# Reading a nanobody interface on hgdH

The starting design is a 121-residue nanobody that sits against a site made mostly of loops on (R)-2-hydroxyglutarate dehydrogenase (hgdH) from Acidaminococcus fermentans. All structures and binding effects here are computed, and would take experiments to confirm.

Target sequence: MKVLCYGVRDVELPIFEACNKEFGYDIKCVPDYLNTKETAEMAAGFDAVILRGNCFANKQNLDIYKKLGVKYILTRTAGTDHIDKEYAKELGFPMAFVPRYSPNAIAELAVTQAMMLLRHTAYTTSRTAKKNFKVDAFMFSKEVRNCTVGVVGLGRIGRVAAQIFHGMGATVIGEDVFEIKGIEDYCTQVSLDEVLEKSDIITIHAPYIKENGAVVTRDFLKKMKDGAILVNCARGQLVDTEAVIEAVESGKLGGYGCDVLDGEASVFGKDLEGQKLENPLFEKLVDLYPRVLITPHLGSYTDEAVKNMVEVSYQNLKDLAETGDCPNKIK

Starting nanobody: QVQLQESGGGLVQPGSSLRLSCAASGFGFSNTVMAWVRQAPGKGPEWVSSIGYSGTRTMYATSVKGRFSISRDNPSKTLYLQMNSLRPEDSAVYYCARVIRVPEGMTYDYRGQGTQVTVSS

Structure prediction before any mutation:
Amino acid sequence: MKVLCYGVRDVELPIFEACNKEFGYDIKCVPDYLNTKETAEMAAGFDAVILRGNCFANKQNLDIYKKLGVKYILTRTAGTDHIDKEYAKELGFPMAFVPRYSPNAIAELAVTQAMMLLRHTAYTTSRTAKKNFKVDAFMFSKEVRNCTVGVVGLGRIGRVAAQIFHGMGATVIGEDVFEIKGIEDYCTQVSLDEVLEKSDIITIHAPYIKENGAVVTRDFLKKMKDGAILVNCARGQLVDTEAVIEAVESGKLGGYGCDVLDGEASVFGKDLEGQKLENPLFEKLVDLYPRVLITPHLGSYTDEAVKNMVEVSYQNLKDLAETGDCPNKIK
Amino acid sequence: QVQLQESGGGLVQPGSSLRLSCAASGFGFSNTVMAWVRQAPGKGPEWVSSIGYSGTRTMYATSVKGRFSISRDNPSKTLYLQMNSLRPEDSAVYYCARVIRVPEGMTYDYRGQGTQVTVSS
């Protein structure tokens, strides 16, 4: 079985090779994404492809894959909107995805950003990097054990974030549209209004539903405690970016951390040092450092997350090839 | 066994109101998200409204916001849709649906038989 793997970074190569020891595929890993005719044509002589979210299995590229004799389309992602699923089914492509790979990776990044904002470590370390060791009043911090942490969204990732903050000694409250059982040892489930009113730190782990728009609106922010910290490592569309900028500028938010931005494709993955950003809201967010922390969609860029994505993708291919089905088949 | 049974549909004139009900049994109604979905002849299903487990979080499709109101009564395991200022384009079969969380987001795993709403002069 010959497998072409797109969007593979050099640091990931050893993981692809190690995971393959149990499967024995003839793998080729390329840094390119499936996004042009030329990158689709790279699949000549391959039986299967493994995609990432920046790969576009649109009608043009699926037609090329059909002509080249590609049989299986796998994606090492939980999201599948980059695949034209209806057209792929018309062409007869079996497809599979990775529904979950590491809630811990995402939760840990959210906790990290919250703690950096709470303890002022970005501010402090940026000064000591310039040999300024003077202690000032801005460095004075509340200990997390004296904080209430609000978790919005109590799915797998939100529950891990709640567990970590609980383990650090925080009072943890959370909100979800479902009643969540089995969380009582580390989290009290409350209303959204109670999360907003009581929390010193709020971390967002809710899904994005286009029809509902952003969860974090001007009204949401108005109800938050003055000086509270907000973190979004879920989806950029969950947050009204302009509203958050206004809240940081006024001091309503003491800090904002994110791993996602609405429209992030215009900046993430690019070296734009020394350049003015085209999106004026992103320019303002960057200018608010260190009260605003931005990581460029790194939530799943960890050893365990990549290992799980690759192992599950290899297993999905084995199941599809042997039986025509798999638990993670895109239906 | 999950059961969802809609009622309260009918034939009404434009500008009228109707209240739909959905009786639920066979599952933990008070801990789930519930939704109303409608389907007009020759069209695909259209999400209308959803409500969180406690009834405090409500969501509406743009086409019905301000006219429809979703509510629930957890003790009686009943979901409601109050439909005001009805228009001919609201004509559809209305389904009560149970929402579940899946890796891709949210989807429906059960719906009832539906109740017909027809708005015609």

Residues are numbered sequentially along each chain, without an antibody numbering scheme. The nanobody's three binding loops, or CDRs, gather around the target stretch from E175 to E179. Binder N31 in CDR1 and Y53 in CDR2 form backbone hydrogen bonds with target E179 and V177 respectively, while binder V33 rests against the hydrophobic target pair V177 and F178. Salt bridges join binder R57 to target E175 and binder R101 to target D176. Farther out, CDR3 reaches target F97 and P99, and the binder's framework residue W47 meets target E211.

Each variant is built on the working design, the best one so far, and compared with it.

## CDR3 and CDR2 around target V177 and F178

The mutation M106W, in CDR3, leaves predicted binding about the same. Methionine lies against target F178, whereas tryptophan contacts target V177 and I209 instead. The larger side chain seems to trade one hydrophobic patch for another, and M106 stays.

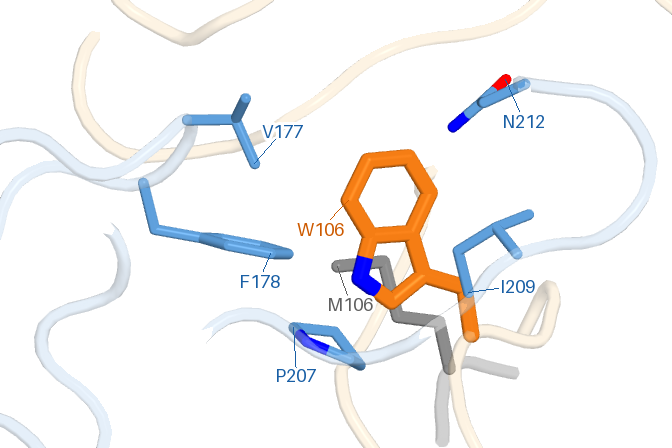
M106W beside target V177, F178, P207, I209 and N212, with the old side chain gray, the new one orange and target residues blue. Here and below, any dashes link polar atoms that lie close in one sampled model; a bond that most other predictions lack is treated as absent in the text.

With Y53F in CDR2, the variant ranks level with the working design. Phenylalanine keeps the backbone hydrogen bond to target V177 and the packing against V177, F178, E179 and Q189. The tyrosine hydroxyl therefore appears to add little, but removing it brings no benefit, so Y53 remains.

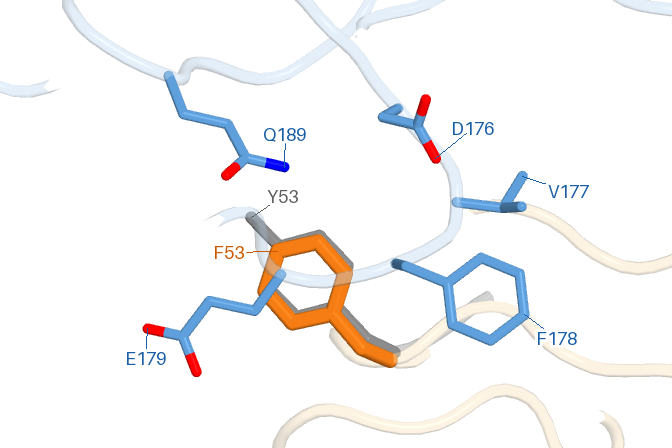
Y53F with target D176, V177, F178, E179 and Q189.

M106H makes predicted binding far weaker and is dropped. Where methionine had a defined contact with target F178, this variant cannot be placed reliably on the target. Histidine is more polar than methionine or tryptophan and may suit this hydrophobic surface poorly, though there are no dependable contacts to check that against.

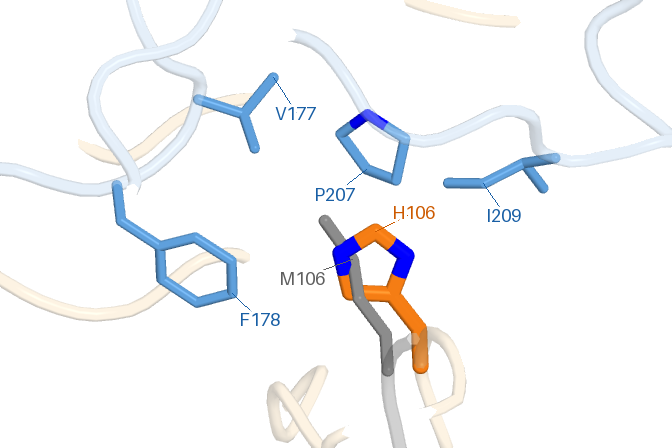
M106H with target V177, F178, P207 and I209.

M106Y increases predicted affinity and enters the working design. Tyrosine retains methionine's contact with target F178 while also reaching V177, P207 and I209. An aromatic ring alone is evidently not enough, given the tryptophan and histidine results. Tyrosine probably has the size and shape to span these hydrophobic residues without giving up F178.

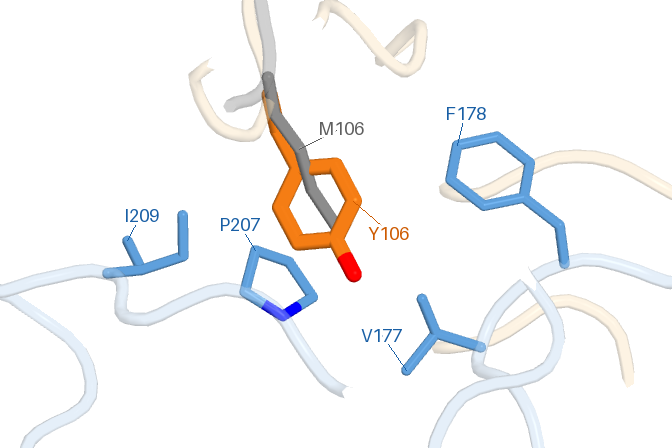
M106Y with target V177, F178, P207 and I209.

## Binder position 52 and the surrounding loops

G52E and R57V together, both in CDR2, rank far lower, and neither is kept. In the working design G52 only grazes target V177, while R57 pairs with target E175 and lies against V177 and L192. The variant has no trustworthy binding geometry. Losing the salt bridge could be responsible, as could adding a carboxylate near an acidic stretch of the target.

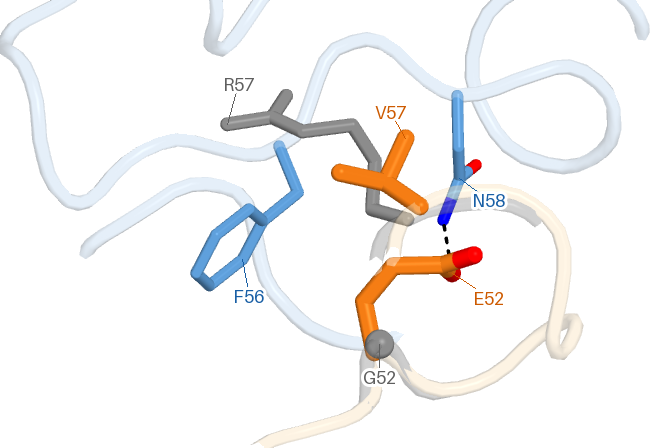
R57V and G52E, with the old binder laid onto the new pose and target F56 and N58 drawn.

Combining G28D in CDR1 with G52S gives slightly stronger predicted binding, and both are carried forward. Serine sits more closely against target V177 than glycine did, while binder R57 loses its own contact with that residue. Position 28 makes no consistent target contact before or after. The serine offers the more visible explanation, but this variant cannot separate the two mutations.

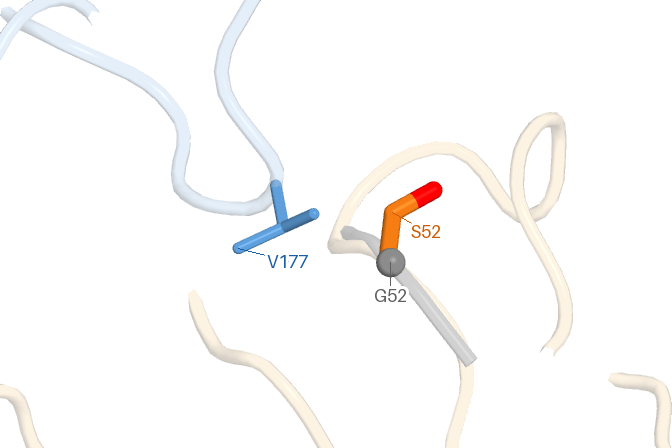
G52S beside target V177.

When S52G is paired with V99K in CDR3, predicted affinity decreases sharply, and the working design stands. Binder S52 had been resting on target V177, with V99 lightly touching target F178; the new complex is too uncertain to interpret. Earlier designs tolerate glycine at 52, so suspicion falls on placing a charged lysine beside a hydrophobic ring, although that mutation is not tested alone.

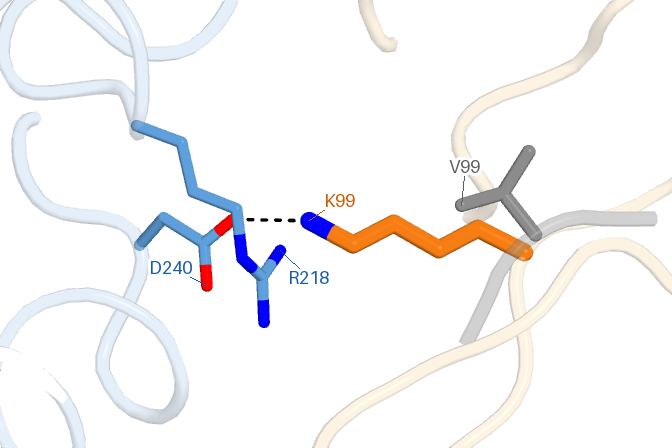
V99K, with the old binder laid onto the new pose and target R218 and D240 drawn.

S52G with the CDR3 mutation E104R also ranks far lower and is set aside. The model finds no convincing placement for it. Binder E104 had only brushed target F97 and Y208, so its contacts do not explain so large a drop. Reversing the charge may disturb CDR3 or its approach to the target, perhaps compounded by the loss of serine's packing.

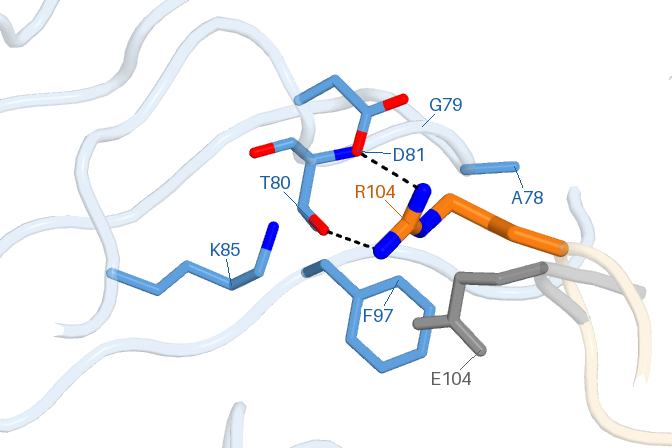
E104R with target A78, G79, T80, D81, K85 and F97.

For S52G plus R57M, predicted binding is much weaker, so S52 and R57 stay. Again the modelled complex is unreliable. Methionine could in principle mimic arginine's packing against target L192, but it cannot form the salt bridge to target E175. Both variants that remove R57 fare badly, which suggests that this charge pair matters, though each also changes position 52.

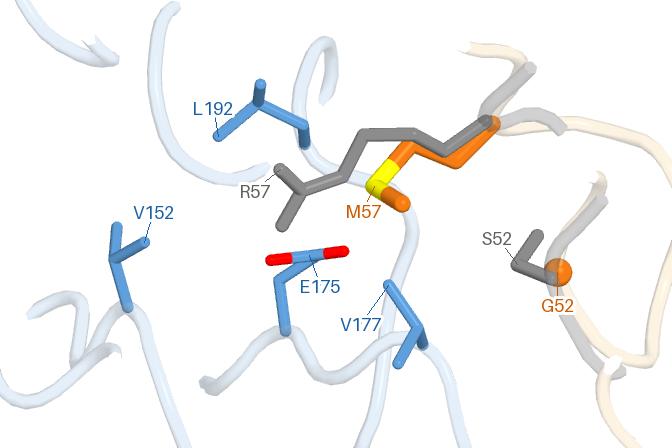
R57M and S52G with target V152, E175, V177 and L192.

## The flanks at target N212 and E179

M59F, in CDR2, produces no appreciable change in predicted affinity. The ring keeps methionine's contact with target N212 and adds V177, while elsewhere binder P103 picks up target R100. Extra contacts do not necessarily improve a design, and this mutation is not retained.

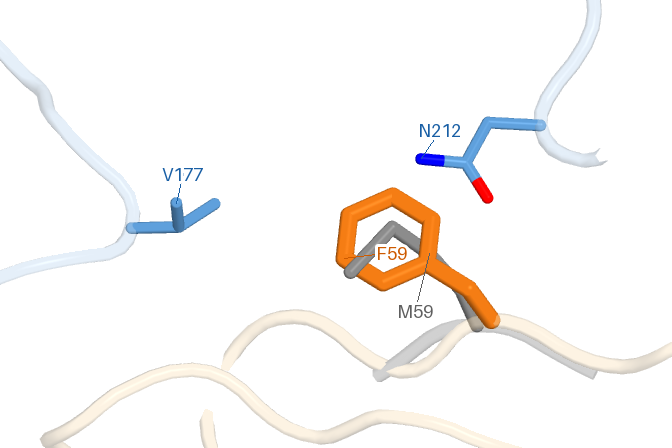
M59F with target V177 and N212.

The variant carrying N31S and M59W ranks higher and becomes the working design. Serine preserves the backbone hydrogen bond with target E179 and replaces asparagine's packing there with a further hydrogen bond. Tryptophan extends from target N212 to V177, as phenylalanine did. Elsewhere, binder D28 now forms a salt bridge with target K181, and binder E104 a hydrogen bond to target T80. The gain could come from the new polar contacts, the broader ring or both.

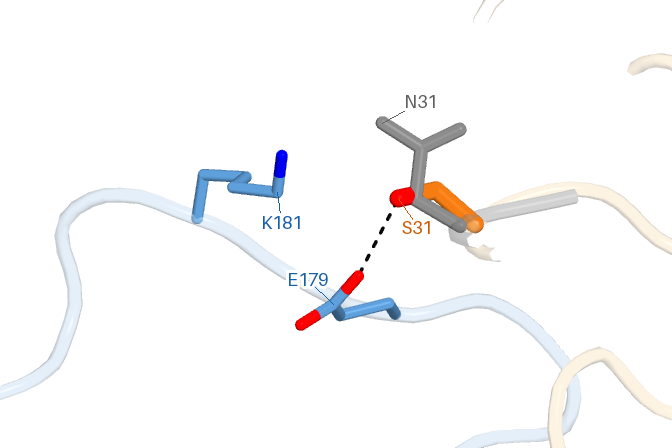
N31S with target E179 and K181.

## From target F178 out to F97 and P99

T32L in CDR1 and V99L in CDR3 together leave the ranking essentially unchanged, and neither is adopted. Position 32 moves from a glancing touch to firm packing against target F178, while position 99 does the reverse, so the effects may cancel. Binder E104 also exchanges its hydrogen bond to target T80 for one to the G79 backbone and a salt bridge with R235.

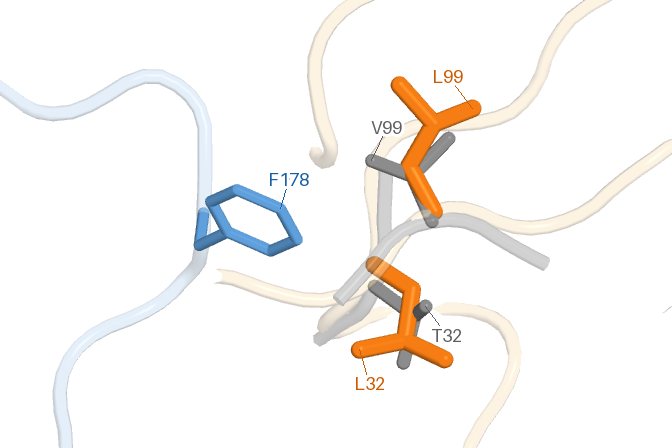
T32L and V99L around target F178.

R101Y, in CDR3, weakens predicted binding. Tyrosine still lies against target F178 and also reaches P207, but the salt bridge to target D176 is gone. Nearby, binder P103 and E104 gain packing against target R100 and F97 respectively, and E104 loses its bond to T80. The added packing apparently cannot make up for the lost polar contacts, so R101 is kept.

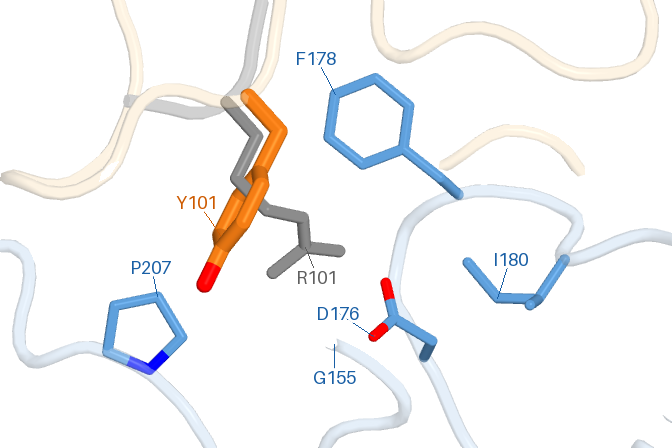
R101Y with target G155, D176, F178, I180 and P207.

With P103L, also in CDR3, predicted affinity holds about steady. Leucine covers the same target residues as proline, F97 and P99, suggesting that either nonpolar side chain will serve. Binder S31 gains packing against target E179, and binder E104 swaps its bond to target T80 for a salt bridge with R235. The working design keeps P103.

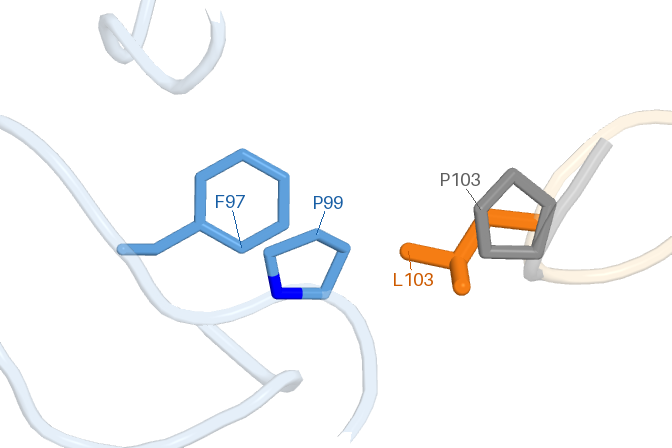
P103L with target F97 and P99.

## The interface as a whole

The best design overall carries G28D, N31S, G52S, M59W and M106Y. It ranks far higher than the start, and its interface is predicted with confidence.

Final nanobody: QVQLQESGGGLVQPGSSLRLSCAASGFDFSSTVMAWVRQAPGKGPEWVSSISYSGTRTWYATSVKGRFSISRDNPSKTLYLQMNSLRPEDSAVYYCARVIRVPEGYTYDYRGQGTQVTVSS

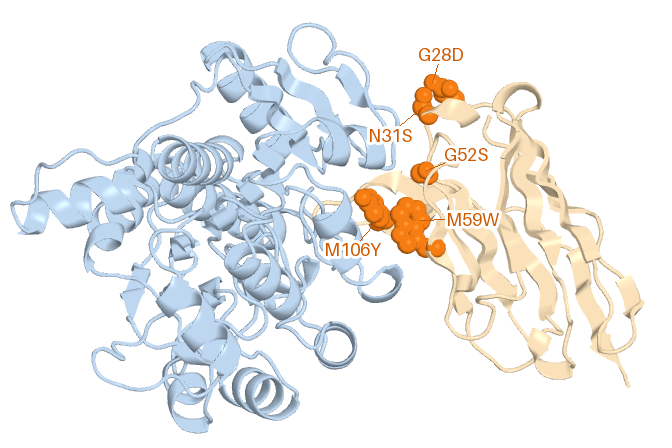
The final complex, with the target pale blue, the binder pale orange and side chains that differ from the start as orange spheres.

The predictions favor a binder that surrounds target V177 and F178 with well-fitted nonpolar surface. Binder V33, Y53, W59, V99 and Y106 supply it, and tyrosine at 106 is the one gain traced to a single mutation. Phenylalanine serves about equally well at 53, as does leucine at the outlying position 103. Small serines at 31 and 52, aspartate at 28 and tryptophan at 59 all belong to higher-ranking variants, although each arrives with a partner mutation.

Around this hydrophobic center, the modelled interface favors backbone hydrogen bonds from binder positions 31 and 53, and arginines at 57 and 101 to meet target E175 and D176. The predictions argue against histidine at 106 and against trading R101 for tyrosine. With less certainty, because the evidence comes from paired mutations, they also argue against removing R57, placing a charge at 52 or 99 beside the hydrophobic center, or reversing the charge of E104.